The starting design was an antibody Fv directed at the bacterial ribonuclease VapC.

Target: MGVIFDTSEIITLERNRGQIAEIVLGREDELFGISVITVAELLHGVERADTETRKIKRQAFVEKVIEFFPVYSVDVTVARIYARLWASLAQKNLTVGAHDLIIAATAMALNYTVITSNLRDYKKIEGLKIEEKN

Starting design: VH: QVQLQQPGADLVRPGVSVKLSCKASGYISPNDFFNWVKQRPGQGLEWIGMIFPGFEYERLSQKFKDKATLTVDKSSSTAYMQLSSPTSEDSAVYYCARSLLARPSLEYWGQGTLVTVSA VL: DIVLTQSPASLTVSLGQRATISCRASKSLENRGKNRLEWYQQKPGQPPKLLIYRASNLQSGIPARFSGSGSRTDFTLTINPVEADDVATYYCQQSLNWPVTFGGGTKLEIK

The predicted pose of the binder on its target:
Amino acid sequence: MGVIFDTSEIITLERNRGQIAEIVLGREDELFGISVITVAELLHGVERADTETRKIKRQAFVEKVIEFFPVYSVDVTVARIYARLWASLAQKNLTVGAHDLIIAATAMALNYTVITSNLRDYKKIEGLKIEEKN
Amino acid sequence: QVQLQQPGADLVRPGVSVKLSCKASGYISPNDFFNWVKQRPGQGLEWIGMIFPGFEYERLSQKFKDKATLTVDKSSSTAYMQLSSPTSEDSAVYYCARSLLARPSLEYWGQGTLVTVSA
Amino acid sequence: DIVLTQSPASLTVSLGQRATISCRASKSLENRGKNRLEWYQQKPGQPPKLLIYRASNLQSGIPARFSGSGSRTDFTLTINPVEADDVATYYCQQSLNWPVTFGGGTKLEIK
Repeated sequence: MGVIFDTSEIITLERNRGQIAEIVLGREDELFGISVITVAELLHGVERADTETRKIKRQAFVEKVIEFFPVYSVDVTVARIYARLWASLAQKNLTVGAHDLIIAATAMALNYTVITSNLRDYKKIEGLKIEEKN
Repeated sequence: QVQLQQPGADLVRPGVSVKLSCKASGYISPNDFFNWVKQRPGQGLEWIGMIFPGFEYERLSQKFKDKATLTVDKSSSTAYMQLSSPTSEDSAVYYCARSLLARPSLEYWGQGTLVTVSA
Repeated sequence: DIVLTQSPASLTVSLGQRATISCRASKSLENRGKNRLEWYQQKPGQPPKLLIYRASNLQSGIPARFSGSGSRTDFTLTINPVEADDVATYYCQQSLNWPVTFGGGTKLEIK
């Protein structure tokens, strides 16, 4: 079994690196990873930095994240799930951001759980396993 | 197999900060953590804290919050513990040890550094 | 912080006999179906050596005459049969919560 972190949980990790210790303690039998779209979102934050010092600091953190976590691609399997979820949400007149939907589709392709503190958006996705980060 | 190399002894004057080293050799998992443990002569084991080289995350026990500072040099695979304002109560053997974050069993231990704080 | 109380503080046994060392925790060490307790052996002038992890799992390279048992708050290290090389101090450690904490130790001697 495994866990996919949503992007906001990785962003929180930069400010409170001890959170990783609390989350993984006692879970030595589980895999913990991120979607490649989370990497893209983190790198977007690097490019948006308003000082060179902030940019360098953010880049260094993103490189540590990539080194530490397995990074999962968006392949055709993920795309099929994404398309199904997108159509289902549209039928229910619901919206979820495209990046969160990619994260969810990645987790479902792997049969992994999404760990998040953003339950509102992820709860809209039928069949998604969710672990609340609190 | 990981080996942790520590200097055997360090003689320290009271109030003069000392920096202890722990060099890891062999394979080191990205999930490995360096732990520091104190043992006064004839006494038991006392966990000081840990540091994770990947995120440079430091966690100290409350007793050592203002006594110890942990750092790591990832390029040389060397962990450091600095003792500030040493007193005779800081005279002890200081071990470094490796664990995994998900399972903090201390699998590999250095030989320890005997710190003697002269009166 | 979780307090670990070891008993006895000192134990003397004959060669070939069984030695039993107890560790009691101030709260249950069970998490996700596993008991988060370690056992270490420390000989004079040497660092501690891991014997048992997660209450009952024998560390690689440790003789099968060492075993761990117990659950929740009550744990036991058993050495059977005791050999001369086993003269040491034994410590339990909890790995459930930060900070990790140790028991006070049990000194094993051979008569």

Binder residues carry H: or L: for the heavy or light chain, numbered sequentially along each; target residues have no prefix. All structures and binding outcomes here were computed from models, not measured.

CDR-H2 lay against the target's helices, with H:Phe52 on Phe68, H:Phe55 reaching from Arg17 to Phe68, and H:Arg59 paired with Glu22. CDR-H3 ran from Ile20 to Glu28, with a backbone hydrogen bond between H:Ala102 and Gly26. The light chain met the acidic loop at Glu28 and Asp29 with L:Lys34, L:Arg36 and L:Arg54, while L:Trp98 rested on Leu25.

## Mutant 1: H:102, L:98

Changing H:alanine 102 to phenylalanine and L:tryptophan 98 to leucine was expected to reduce affinity greatly. The original residues had touched Val24, Leu25, Gly26 and Glu28. The mutant could not be placed reliably, so its contacts offered no explanation.

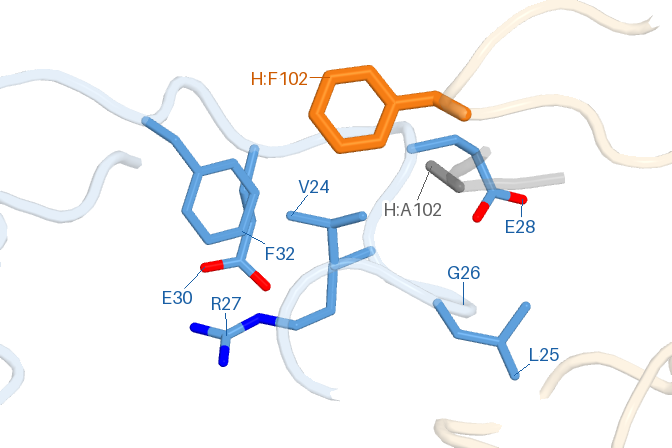
H:alanine 102 to phenylalanine, overlaid on the earlier pose near Val24 and Glu28, with the old side chain gray, the new orange and target residues blue. Dashes in these pictures mark polar contacts in a single prediction; the discussion ignores those that don't recur across predictions.

## Mutant 2: L:31, L:98

With L:asparagine 31 to leucine and L:tryptophan 98 to leucine, the design ranked far worse. The asparagine had only grazed Leu25 and Gly26. Again no trustworthy pose emerged, though the shared mutation cast suspicion on losing the tryptophan.

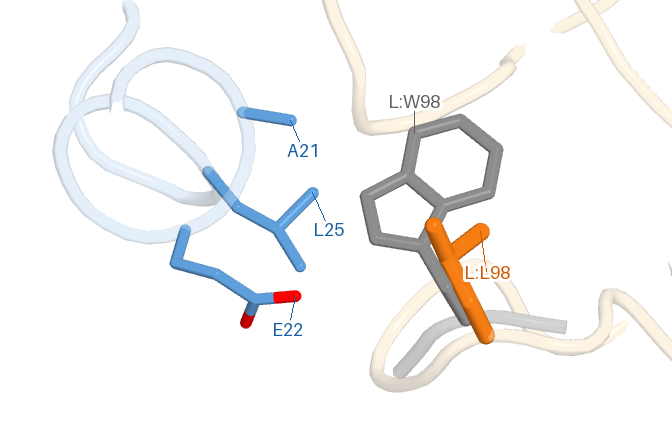
L:tryptophan 98 to leucine, overlaid on the earlier pose near Ala21, Glu22 and Leu25.

## Mutant 3: H:30, H:54, L:98

Combining H:proline 30 to isoleucine, H:glycine 54 to phenylalanine and L:tryptophan 98 to leucine was predicted to be harmful. Both new heavy-chain residues settled against Phe68, but L:Leu98 left Leu25 and H:Glu56 lost its salt bridge to Lys64. Those losses may have outweighed the added packing.

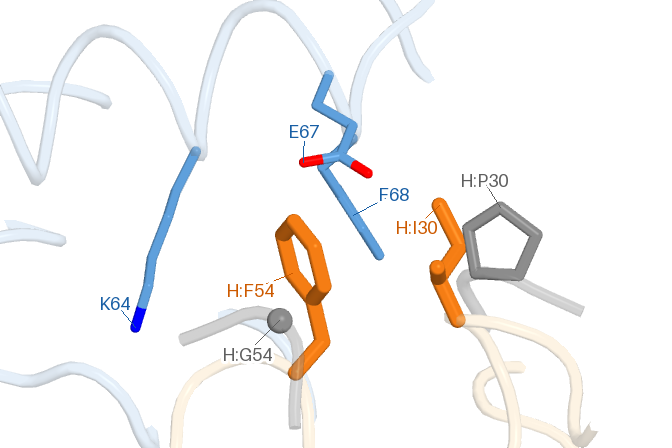
H:glycine 54 to phenylalanine and H:proline 30 to isoleucine beside Lys64, Glu67 and Phe68.

## Mutant 4: H:31, H:54

Changing H:asparagine 31 to arginine and H:glycine 54 to phenylalanine was expected to enhance affinity. Both original residues had scarcely reached the target. Now H:Arg31 lay against Phe68, while H:Phe54 covered Lys64, Glu67 and Phe68 and hydrogen-bonded to Lys64 through its backbone. Burying more of this helix probably helped, although the credit could not be divided. This mutant became the current lead.

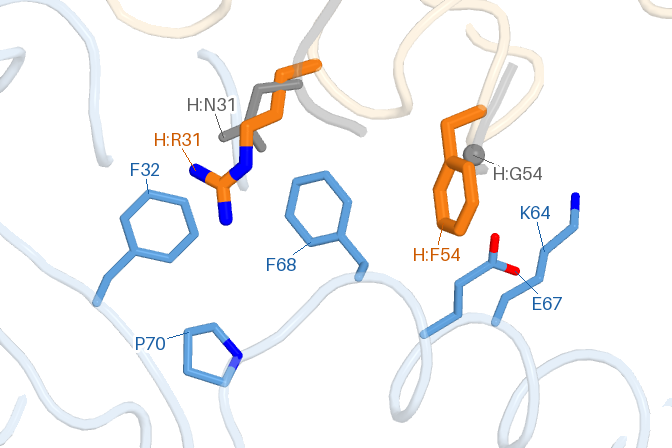
H:glycine 54 to phenylalanine and H:asparagine 31 to arginine beside Lys64, Glu67 and Phe68.

## Mutant 5: H:30, H:102, L:98

A mutant carrying H:proline 30 to isoleucine, H:alanine 102 to phenylalanine and L:tryptophan 98 to leucine ranked worse than the current lead. The isoleucine merely kept proline's contact with Phe68. H:Phe102 reached Phe32, but its backbone bond moved from Gly26 to Glu28, and L:Leu98 gave up the packing that tryptophan made on Ala21 and Glu22 in this lead.

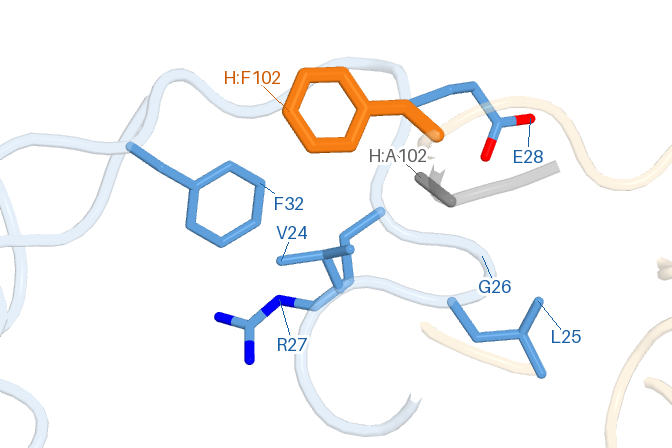
H:alanine 102 to phenylalanine beside Gly26, Glu28 and Phe32.

## Mutant 6: H:55, L:96

Together, H:phenylalanine 55 to tyrosine and L:leucine 96 to isoleucine were predicted to destabilize the complex severely. The tyrosine kept Arg17 and Ile20 but lost Leu13 and Phe68, while L:96 stayed marginal. The added hydroxyl probably fitted poorly in this largely nonpolar site.

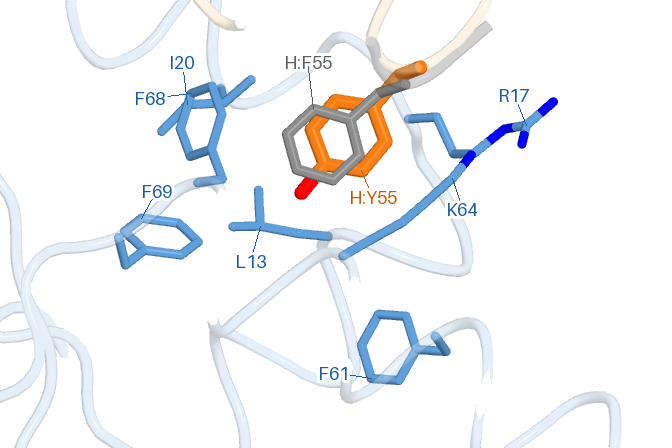
H:phenylalanine 55 to tyrosine among Leu13, Arg17, Ile20 and Phe68.

## Mutant 7: H:55, L:95

Changing H:phenylalanine 55 to asparagine and L:serine 95 to phenylalanine was expected to reduce affinity sharply. The asparagine gained a hydrogen bond to the Arg17 backbone but abandoned Leu13, Ile20 and Phe68. Neither that bond nor new packing of L:Phe95 on Leu25 appeared to replace the buried ring.

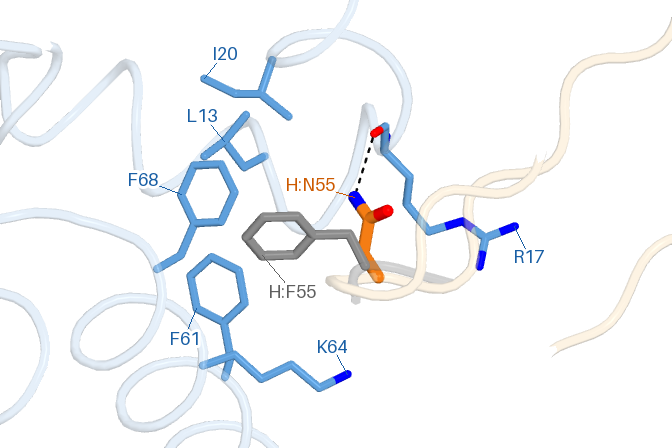
H:phenylalanine 55 to asparagine among Leu13, Arg17, Ile20 and Phe68.

## Mutant 8: H:33, H:101, L:97

With H:phenylalanine 33 to valine, H:leucine 101 to isoleucine and L:asparagine 97 to lysine, the design ranked far better. H:Val33 withdrew from Ala21, which H:Tyr57 now touched. H:Ile101 kept Ala21 and Val24 but lost Phe68, and L:97 still only brushed Leu25. These contacts did not explain so large a gain; relief of crowding was one possibility. All three mutations were carried forward in the new lead.

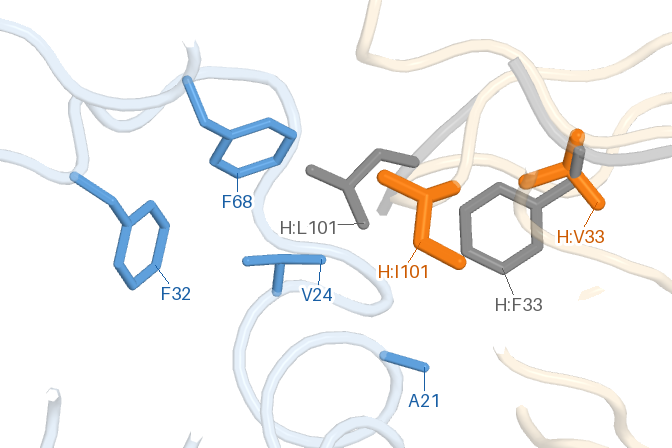
H:leucine 101 to isoleucine and H:phenylalanine 33 to valine near Ala21, Val24 and Phe68.

## Mutant 9: L:54, L:96

The pair L:arginine 54 to serine and L:leucine 96 to lysine was predicted to be harmless, with no clear gain. The serine lost the salt bridge to Glu28, but L:Lys34 formed one, suggesting that neighboring positive charges could substitute for each other. L:96 remained peripheral, and the current lead was kept.

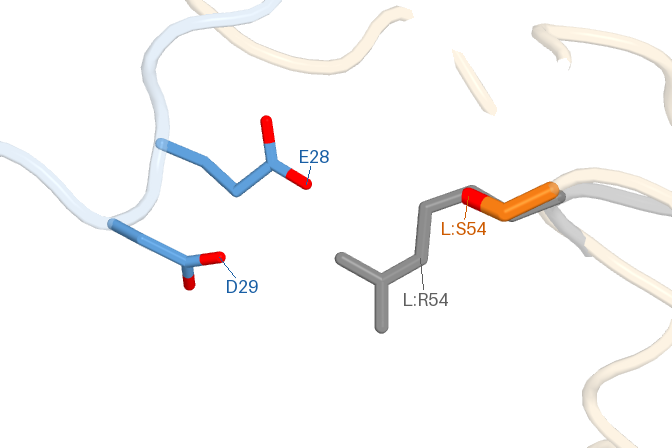
L:arginine 54 to serine near Glu28 and Asp29.

## Mutant 10: H:102, L:98

On the current lead, H:alanine 102 to phenylalanine with L:tryptophan 98 to leucine was predicted to be very harmful. H:Phe102 kept the Gly26 bond and added Arg27 and Phe32, but L:Leu98 hardly reached Leu25. Farther off, H:Pro30 left Phe68 and H:Arg31 lost its hydrogen bond to that residue's backbone, suggesting a shifted heavy chain.

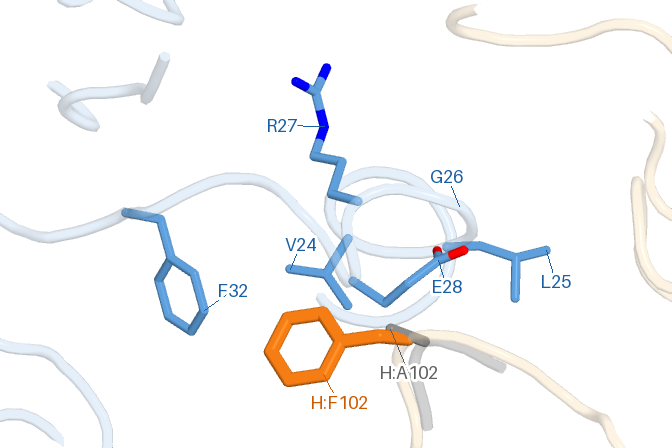
H:alanine 102 to phenylalanine beside Gly26, Arg27 and Phe32.

## Mutant 11: H:102, L:95, L:98

Changing H:alanine 102 to leucine, L:serine 95 to glycine and L:tryptophan 98 to leucine was predicted to destabilize the complex greatly. H:Leu102 also reached Phe32, L:95 stayed marginal, and L:Leu98 made no lasting contact. H:Pro30 and H:Arg31 both came off Phe68, so aliphatic bulk at H:102 looked no more suitable than a ring.

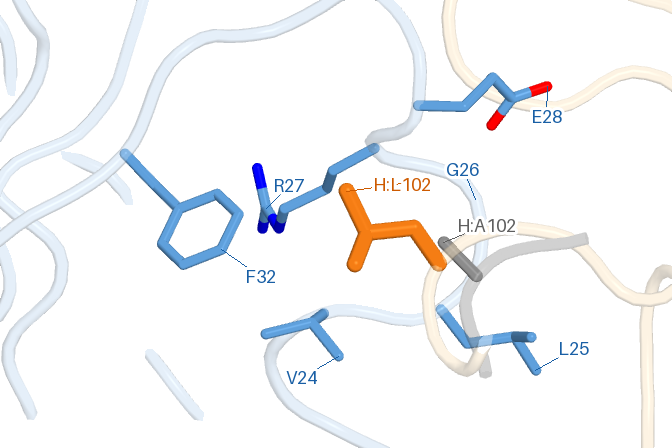
H:alanine 102 to leucine beside Val24, Glu28 and Phe32.

## Mutant 12: H:54, H:59, L:98

The combination of H:phenylalanine 54 to lysine, H:arginine 59 to histidine and L:tryptophan 98 to isoleucine ranked worse. The lysine paired with Glu67 and stayed on Phe68, but dropped the Lys64 contacts. The Glu22 salt bridge and the packing of L:98 on Leu25 also went, leaving several possible causes.

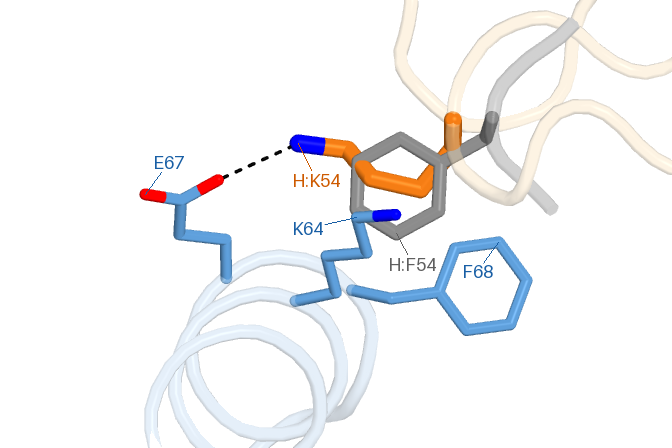
H:phenylalanine 54 to lysine beside Lys64, Glu67 and Phe68.

## Mutant 13: H:52, H:54, H:103

A large reduction in affinity was expected from H:phenylalanine 52 to arginine, H:phenylalanine 54 to leucine and H:arginine 103 to glutamine. H:Arg52 hydrogen-bonded to the Phe68 backbone but lost Ile20, H:Leu54 disengaged, and H:Gln103 stayed on Glu28 without a complementary charge. H:Pro30 and H:Arg31 also left Phe68, suggesting that the cluster around it had been disrupted.

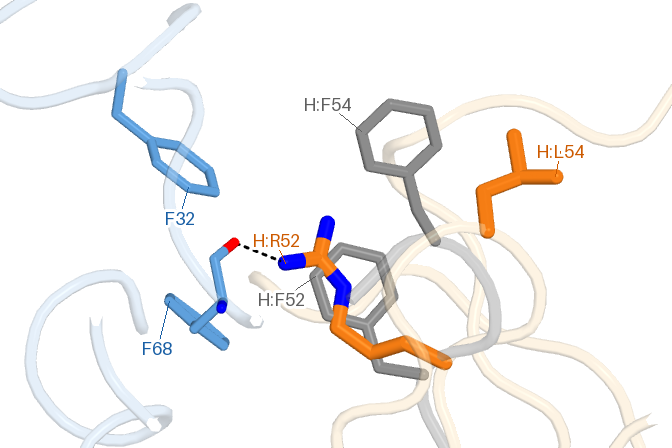
H:phenylalanine 52 to arginine and H:phenylalanine 54 to leucine near Phe32 and Phe68, with the old binder overlaid on the new pose.

## Mutant 14: H:52, H:54, H:59

With H:phenylalanine 52 to leucine, H:phenylalanine 54 to asparagine and H:arginine 59 to histidine, the design ranked about level and was not adopted. H:Leu52 and H:Asn54 both stayed on Phe68, the asparagine hydrogen-bonded to Glu67, and H:Phe55 picked up Lys64 and Val65. Neither replaced ring seemed essential, nor did the lost Glu22 salt bridge.

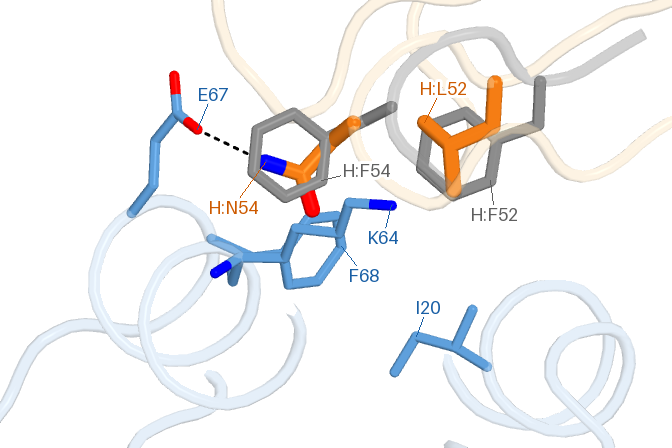
H:phenylalanine 54 to asparagine and H:phenylalanine 52 to leucine near Ile20, Glu67 and Phe68.

## Mutant 15: H:102, L:97

Changing H:alanine 102 to phenylalanine and L:lysine 97 to threonine was predicted to be harmful. The ring again added Arg27 and Phe32 while H:Pro30 lost Phe68, and L:97 still only skimmed Leu25. With L:Trp98 intact, bulk at H:102 looked like a liability of its own, though the lysine could also have mattered.

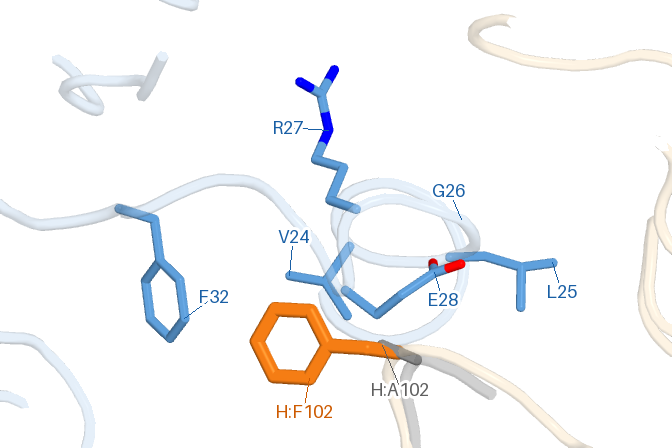
H:alanine 102 to phenylalanine beside Val24, Arg27 and Phe32.

## Mutant 16: L:31, L:98

Applied to the current lead, L:asparagine 31 to leucine and L:tryptophan 98 to leucine ranked far worse. L:31 remained at the fringe, while L:Leu98 lost the packing on Leu25. H:Pro30, H:Phe54 and H:Phe55 each shed a contact too, so the broad tryptophan ring may have steadied the whole pose.

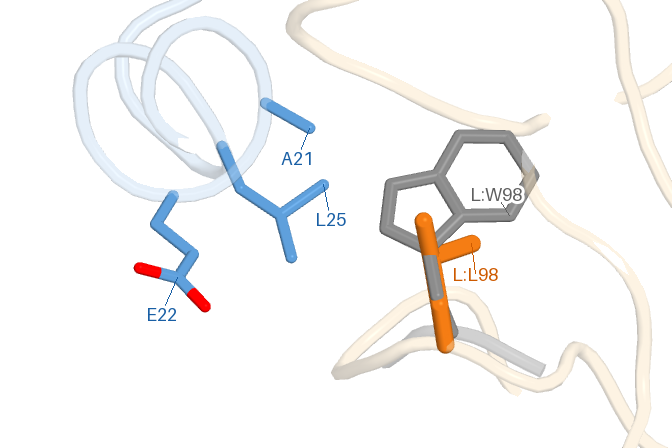
L:tryptophan 98 to leucine near Ala21, Glu22 and Leu25.

## Mutant 17: H:101, H:102

Changing H:isoleucine 101 to leucine and H:alanine 102 to phenylalanine was expected to reduce affinity. The leucine added Ile20 and the phenylalanine added Phe32, but H:Arg31 lost its hydrogen bond to Phe68. Extra packing by CDR-H3 again seemed to come at a cost elsewhere.

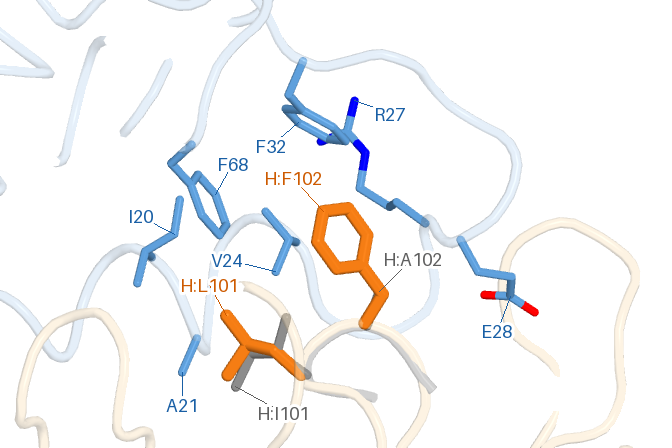
H:alanine 102 to phenylalanine and H:isoleucine 101 to leucine near Ile20, Val24 and Phe32.

## What the predictions favored

Mutant 8 was the best overall and ranked far better than the start. It carried H:Arg31, H:Val33, H:Phe54, H:Ile101 and L:Lys97, and its interface was modeled with confidence.

Final design: VH: QVQLQQPGADLVRPGVSVKLSCKASGYISPRDVFNWVKQRPGQGLEWIGMIFPFFEYERLSQKFKDKATLTVDKSSSTAYMQLSSPTSEDSAVYYCARSLIARPSLEYWGQGTLVTVSA VL: DIVLTQSPASLTVSLGQRATISCRASKSLENRGKNRLEWYQQKPGQPPKLLIYRASNLQSGIPARFSGSGSRTDFTLTINPVEADDVATYYCQQSLKWPVTFGGGTKLEIK

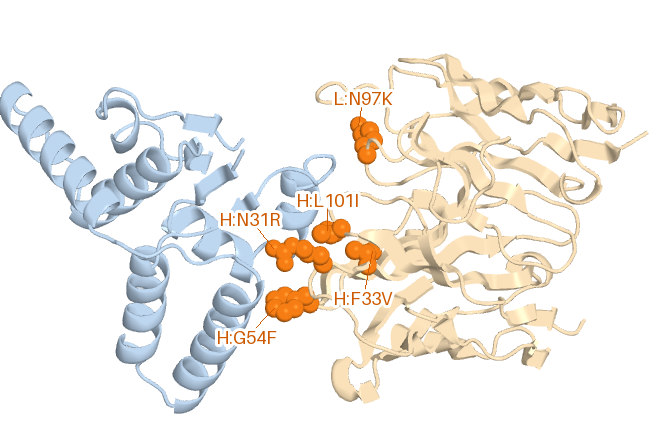
The final complex, with the target pale blue, the binder pale orange and side chains changed from the start as orange spheres.

The predictions favored close cover of Phe68 by H:30, H:31, H:52 and H:54, with phenylalanine at H:55 spanning Leu13, Arg17, Ile20 and Phe68. Leucine at H:52 and asparagine at H:54 were tolerated together. Along the rest of the site, the models preferred aliphatic H:Ile101 on Ala21 and Val24 alongside the smaller H:Val33, a small H:Ala102 at Gly26, and L:Trp98 on Leu25. Positive light-chain residues suited Glu28 and Asp29, although the salt bridges from L:Arg54 and, at Glu22, H:Arg59 appeared dispensable.

The changes to avoid, by these predictions, were polar groups at H:55, bulk at H:102, a smaller aliphatic residue at L:98, and arginine at H:52 with leucine at H:54. Since no mutation was tried alone, the firmest warnings were the repeated ones, at H:102 and L:98.